User: Which surface of this Mycobacterium SMP-30/gluconolactonase/LRE family protein does the 70-residue minibinder cover?

Target: MFINGLAFTGEGPVGRSLLVTATLSSGLLAYAVAAPGAPSWAQARLVHTFDNGWPDGMLISPSGQAWVALTGADRIDVIDPGGECSAVLDLPAGSFPTNVCIGGAGLDELYVTAAGSQSLLRVRFDPSDPSDPSLL

Starting binder: GKEIEEIESDQYEELTEEEKKKIYDLAKEESKEAKEVLKKQGLPSDMPFNFLFSLEKDGKPIVVQIGIKN

Predicted structure:
């Protein structure tokens, strides 16, 4: 297993988890973080399996979605806490996205490191367009 | 519709030493916590971990990736 991206979830009913992307097996995995009152056991949960691409960097949105860079697929997949892909953000062909973060004055813009073009992409969403995903 | 734009980021070197230290300390602490979780699971934890940060300085974005090798 090749682990590449990492992010901690926020607090939930069962505590925090560490999410990881397993780039070579195309998986998103969750590992429970021990917390006061939580069970001492910890085990991997397979949250999502990507069809293609090499999952790399990710962020966890305020609503608990994982936004995952798929380097080989030139896109960002948005994975809900239950493991379903709820949105796909296509990026320019050949961008090879490696990592993501939230930015902007309102924390409503996505920044993407694009290794293929050796550039930084800024993605701004239209809140009036229901087909646009939301970072909230 | 969404807008995707190639942008320039200001350099990490334009941060004060205090800002640099704060970002590094955040990345180091998160890397330490992640490595402890992975070690408890018997997983590889000796690779570098990369963290991407964005912050605003003088109205301009500074976007920085920091690799941690603890």
């Amino acid at each position: 297993m090749f682990i590449n991206g990492l992010a901690f979830t926020g607090e939930g009913p069962v505590g925090r988890s560490l999410l990881v992307t397993a780039t070579l097996s195309s998986g998103l995995l969750a590992y429970a973080v021990a917390a006061p009152g939580a069970p001492s056991w910890a085990q991997a949960r397979l949250v999502h399996t990507f069809d293609n691409g090499w999952p790399d960097g990710m962020l966890i949105s305020p609503s608990g979605q994982a936004w995952v860079a798929l380097t080989g697929a030139d896109r960002i997949d948005v994975i809900d806490p239950g493991g379903e892909c709820s949105a796909v953000l296509d990026l320019p062909a050949g961008s090879f996205p490696t990592n993501v973060c939230i930015g902007g004055a309102g924390l409503d813009e996505l920044y993407v490191t694009a290794a293929g073009s050796q550039s930084l992409l800024r993605v701004r969403f239209d809140p009036s367009d229901p087909s646009d995903p939301s970072l909230l | 519709g969404k807008e995707i734009e190639e942008i320039e980021s200001d350099q990490y070197e334009e941060l004060t030493e205090e800002e640099k230290k704060k970002i590094y300390d955040l990345a180091k602490e998160e890397s330490k916590e992640a490595k402890e979780v992975l070690k408890k699971q018997g997983l590889p934890s000796d690779m570098p971990f990369n963290f991407l940060f964005s912050l605003e300085k003088d109205g301009k974005p500074i976007v920085v990736q920091i690799g941690i090798k603890n």

Advisor: It covers a largely hydrophobic stretch of strands. The binder's first strand pairs with the target's around Arg122, its helix lies over target Phe8 and Leu18, and its other strands reach target Asn99 and Tyr111. All structures and outcomes here are computed, not measured.

User: In the first round, how does changing binder Glu30 to Met, Val37 to Leu and Glu56 to Asp alter recognition?

Advisor: Predicted recognition worsens greatly. Originally, Glu30 rests on target Phe8, Val37 meets target Leu18 and Val33, and Glu56 only grazes the surface. The variant cannot be placed reliably, so its contacts offer no explanation.

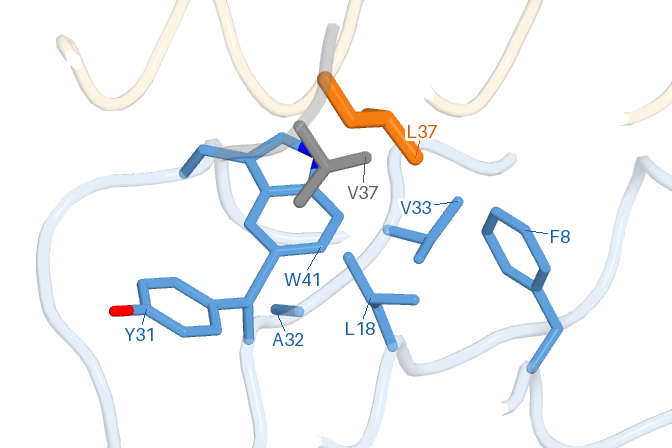
Val37 to Leu near target Leu18 and Val33, with the old side chain gray, the new one orange and target residues blue. Only one of the repeated predictions is pictured each time, with dashes for its possible hydrogen bonds; the text counts only contacts that most of the models share.

User: With Glu5 to Phe, Leu38 to Ala and Met47 to His, does the binder become less sticky?

Advisor: Yes, it is predicted to be far less sticky. Phe5 keeps the backbone bond to target Arg122 but trades the salt bridge for packing, and Ala38 no longer reaches target Leu18. These losses may outweigh His47's new hydrogen bond to the backbone of target Ile3.

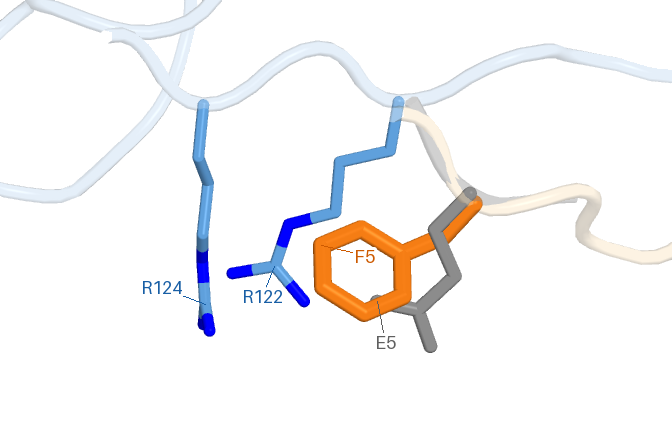
Glu5 to Phe beside target Arg122 and Arg124.

User: Does a variant with Glu6 to Asp, Leu38 to Glu and Gln41 to Lys bind less or more avidly?

Advisor: Far less avidly, by prediction, and with no dependable pose. Beforehand, Glu6 hydrogen-bonds to target Ser119, Leu38 touches target Leu18, and Gln41 lies against target Tyr31. Charge beside that leucine could be costly, but no change is isolated.

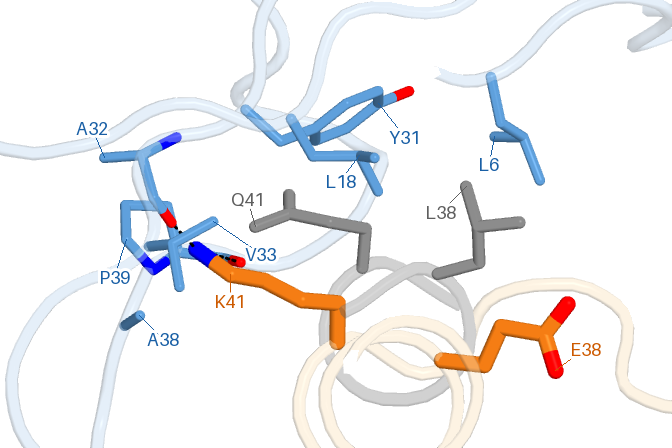
Gln41 to Lys and Leu38 to Glu near target Leu18 and Tyr31.

User: What does Ala34 to Ile do to recognition?

Advisor: Modelled recognition improves, and this becomes the current lead. Alanine touches target Phe8 and Leu18; isoleucine also reaches target Leu6, while binder Val37 gains contact with target Phe8. The larger hydrophobic side chain plausibly fills this patch more fully.

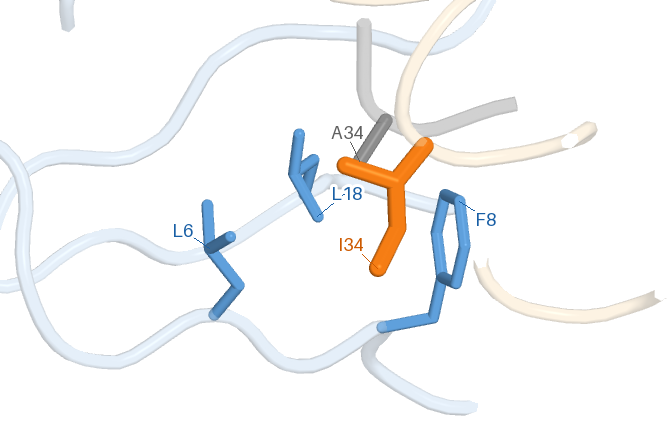
Ala34 to Ile against target Leu6, Phe8 and Leu18.

User: Is the binder less sticky with Lys2 to Ile, Met47 to Gln and Lys60 to Glu?

Advisor: Yes, computed stickiness falls. Ile2 adds contact with target Pro133 but loses the backbone hydrogen bond to target Asp132, and binder Gly1 loses its bond to target Asp126. Gln47 only brushes target Ile3, where methionine nestles. Position 60 makes no lasting contact either way.

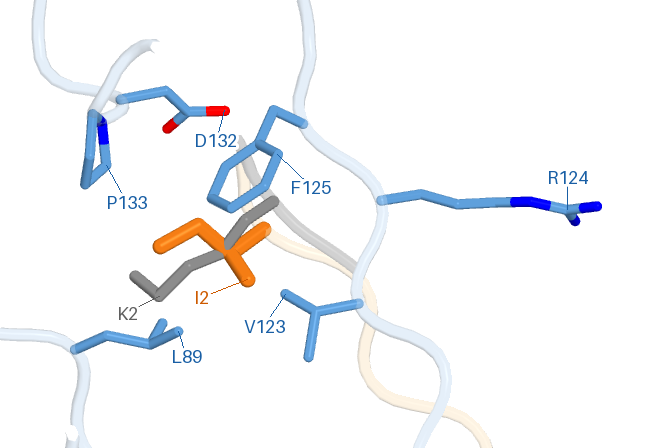
Lys2 to Ile near target Phe125, Asp132 and Pro133.

User: Does Lys2 to Ile alone bind less or more avidly than the current lead?

Advisor: Less avidly, in the prediction. The same bonds to target Asp126 and Asp132 disappear, so this change is enough to do harm. Lysine probably suits these acidic surroundings, while its long stem already covers target Leu89 and Phe125.

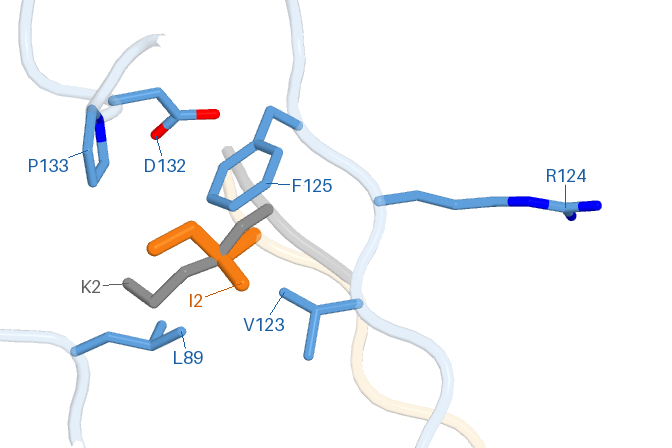
Lys2 to Ile beside target Leu89, Phe125 and Asp132.

User: How does Gln41 to Asp alter recognition?

Advisor: Predicted recognition worsens. Both side chains lie against target Tyr31, so the contacts leave this unexplained. A shorter, charged group may sit less comfortably by the ring.

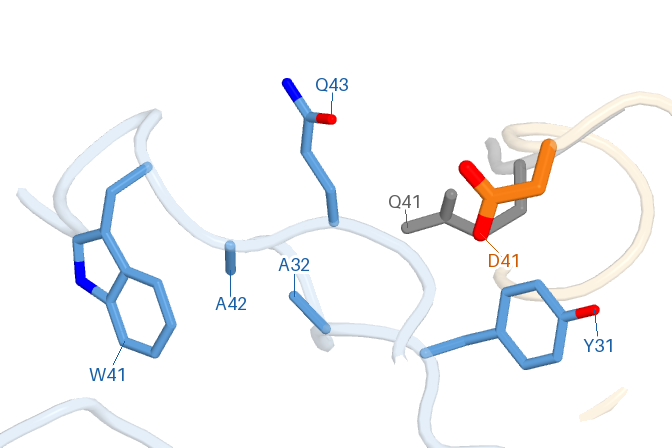
Gln41 to Asp near target Tyr31 and Ala42.

User: Does Glu33 to Trp make the binder less sticky?

Advisor: Yes, much less sticky, as modelled. Tryptophan keeps contact with target Phe8 and adds target Pro13, but the salt bridge to target Arg16 goes, and binder Val37 leaves target Val33. Extra bulk seems a poor substitute for the charge pair.

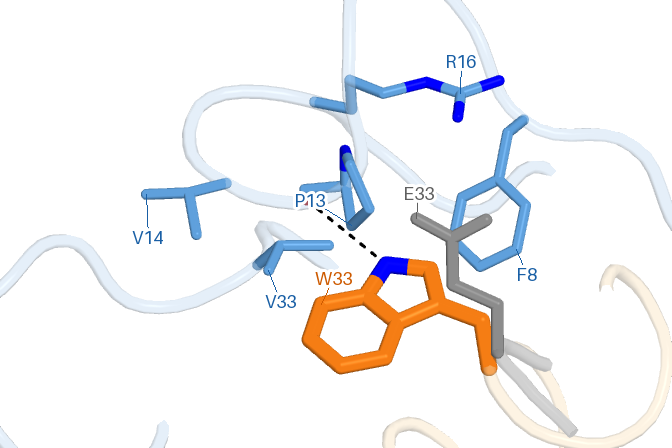
Glu33 to Trp among target Phe8, Pro13 and Arg16.

User: With Glu56 to Ala, is binding less or more avid?

Advisor: It is expected to be less avid. Glutamate skims target Gly104 and Ala105, whereas alanine has no persistent contact. Such light contacts hardly explain the decline.

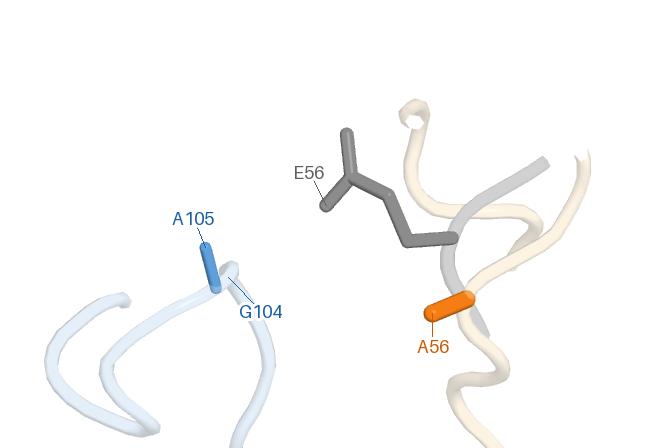
Glu56 to Ala near target Gly104 and Ala105.

User: How does recognition respond to Ile7 to Arg?

Advisor: Computed recognition worsens sharply. Arginine preserves the backbone pairing with target Leu120 but gives up isoleucine's packing against target Tyr111 and Arg122. A branched hydrophobe likely fits better here than a positive charge near another arginine.

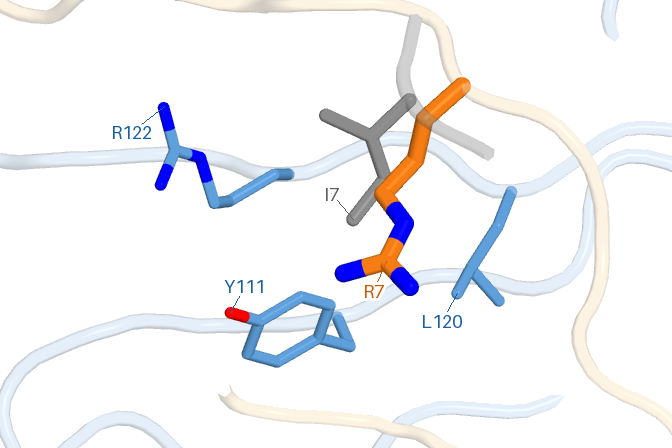
Ile7 to Arg beside target Tyr111, Leu120 and Arg122.

User: Is the Glu3 to Asp variant less sticky?

Advisor: Yes, predicted stickiness drops. Position 3 loses its backbone pairing with target Arg124, and the binder's first two residues lose their bonds to target Asp126, Asp129 and Asp132. Aspartate favors strands less than glutamate does, which may fray this end.

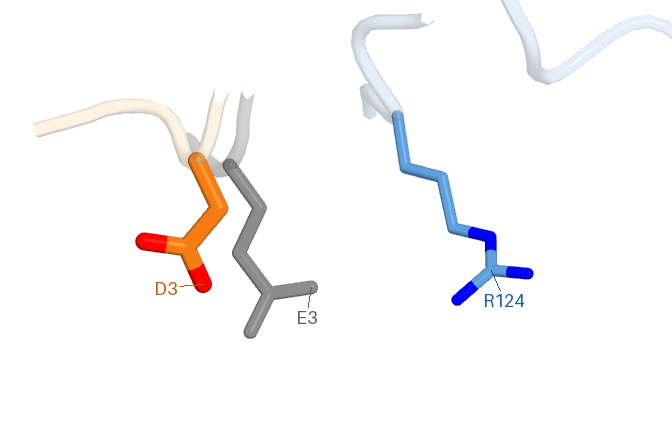
Glu3 to Asp beside target Arg124.

User: Do Glu14 to Leu, Ile34 to Ala and Met47 to Gln together give less or more avid binding?

Advisor: More avid binding is predicted, and all three carry forward into the current lead. Restored Ala34 now reaches target Leu6, Phe8 and Leu18, as isoleucine does. Gln47 eases away from target Ile3, while binder Leu38 gains contact there. Position 14 stays off the interface, so any effect is probably indirect. No single change can take the credit.

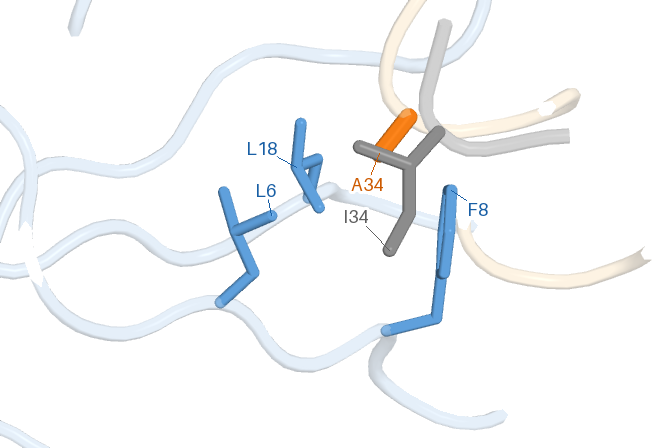
Ile34 to Ala against target Leu6, Phe8 and Leu18.

User: How do Glu5 to Lys, Leu52 to Phe and Glu56 to Gln alter recognition?

Advisor: Modelled recognition worsens greatly. Lys5 replaces the salt bridge to target Arg122 with neighboring positive charges. Phe52 extends its contacts to target Tyr111, Val112 and Leu120, while Gln56 removes a like charge near target Glu109 but loosens against target Gly104. Repulsion at position 5 or crowding at 52 could be responsible.

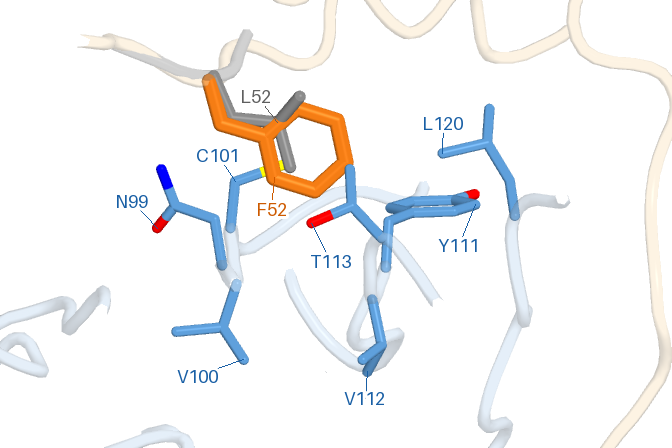
Leu52 to Phe among target Asn99, Cys101, Tyr111 and Leu120.

User: With Leu26 to Lys, Leu55 to Lys and Pro61 to Ser, is the binder less sticky?

Advisor: Yes, less sticky, by prediction. Ser61 stays on target Tyr111 and bonds to the backbone of target Gly104, but binder Ser54 leaves that tyrosine. Positions 26 and 55 have no stable target contact before or after, so the lysines might instead unsettle the binder's fold.

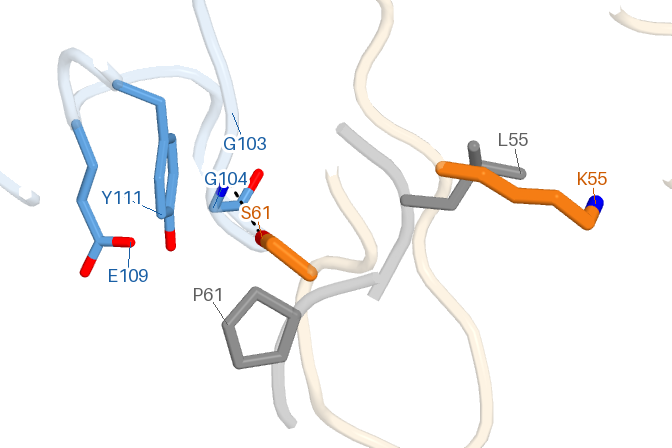
Pro61 to Ser and Leu55 to Lys, with target Gly104 and Tyr111.

User: Does the Ser9 to Gly variant bind less or more avidly?

Advisor: Far less avidly, as computed. Both residues merely graze target Leu120, so the contacts do not account for it. Glycine may make this binder loop too flexible.

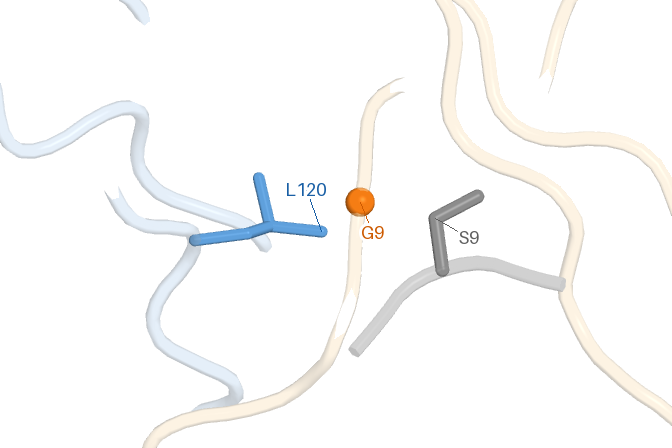
Ser9 to Gly near target Leu120.

User: How does Lys2 to Ile affect recognition in the current lead?

Advisor: Predicted recognition worsens in this setting too. Contact with target Pro133 again comes with the loss of bonds to target Asp126 and Asp132, reinforcing the case for lysine.

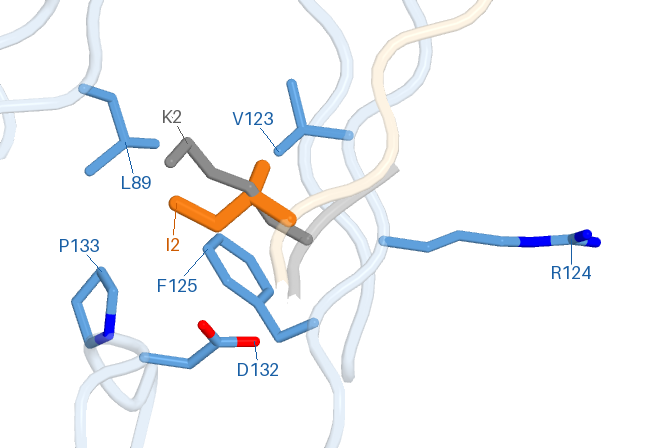
Lys2 to Ile near target Asp132 and Pro133.

User: Does Ser9 to Ala leave the binder less sticky?

Advisor: Yes, far less sticky in the prediction, although alanine sits more firmly against target Leu120. Flexibility alone cannot explain both replacements. Each removes serine's hydroxyl, which may help shape the loop.

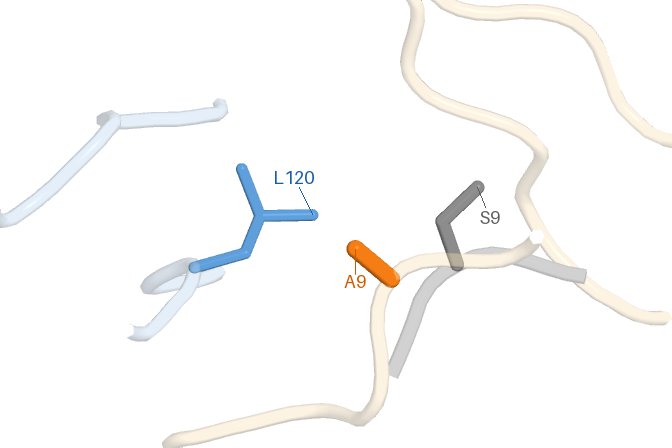
Ser9 to Ala beside target Leu120.

User: With Ser9 to Gly, Lys40 to Glu and Pro61 to Ser, is binding less or more avid?

Advisor: Less avid, as modelled. Gly9 still skims target Leu120, and Glu40 newly brushes the target's Ala34. Ser61 again bonds to target Gly104 as binder Ser54 leaves target Tyr111. The setback is milder than with Ser9 to Gly alone, for reasons the contacts do not settle.

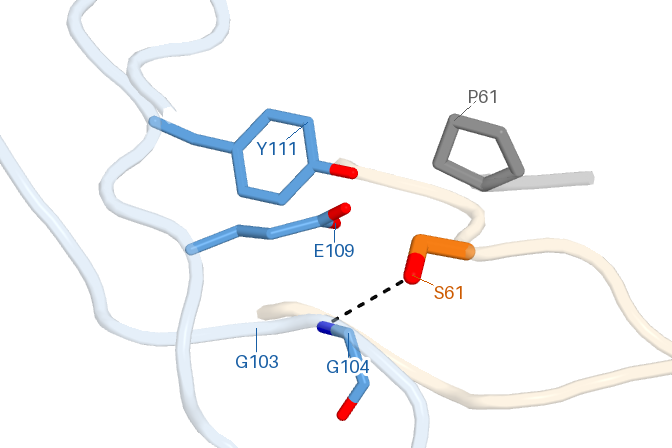
Pro61 to Ser near target Gly104 and Tyr111.

User: Which design is best overall?

Advisor: The predictions favor the one differing from the start only by Glu14 to Leu and Met47 to Gln, and its interface is modelled with confidence.

Final binder: GKEIEEIESDQYELLTEEEKKKIYDLAKEESKEAKEVLKKQGLPSDQPFNFLFSLEKDGKPIVVQIGIKN

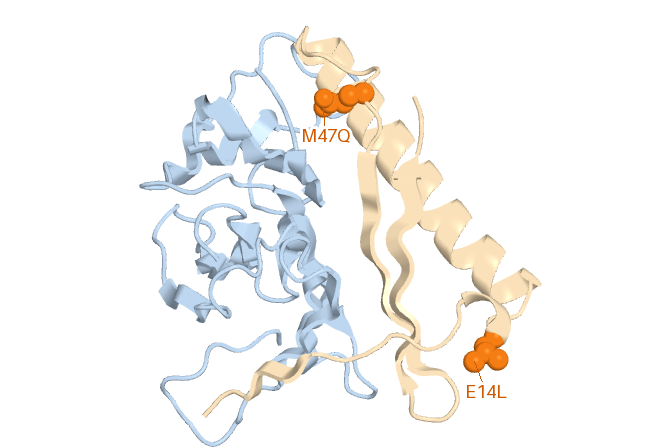
The final complex, with the target pale blue, the binder pale orange, and the side chains from Glu14 to Leu and Met47 to Gln as orange spheres.

User: What does this target want from a binder?

Advisor: The predictions favor intact backbone pairing of binder Glu3, Glu5 and Ile7 with target Arg124, Arg122 and Leu120. Along that binder segment, they prefer lysine at 2 near the target's acidic loop, glutamate over aspartate at 3, a negative charge at 5, a branched hydrophobe at 7 and serine at 9.

On the binder's helix, they favor Glu33 opposite target Arg16, nonpolar side chains at 34, 37 and 38 over the patch around target Leu18, and neutral Gln41 by target Tyr31. Both alanine and isoleucine serve at 34 in leading designs. Binder Leu52 covers target Val100 and Cys101, and binder Ser54, Pro61 and Val63 surround target Tyr111, though none is varied alone.

The predictions argue against breaking the salt bridges, putting charge on the hydrophobic patches, or trading backbone hydrogen bonds for extra packing.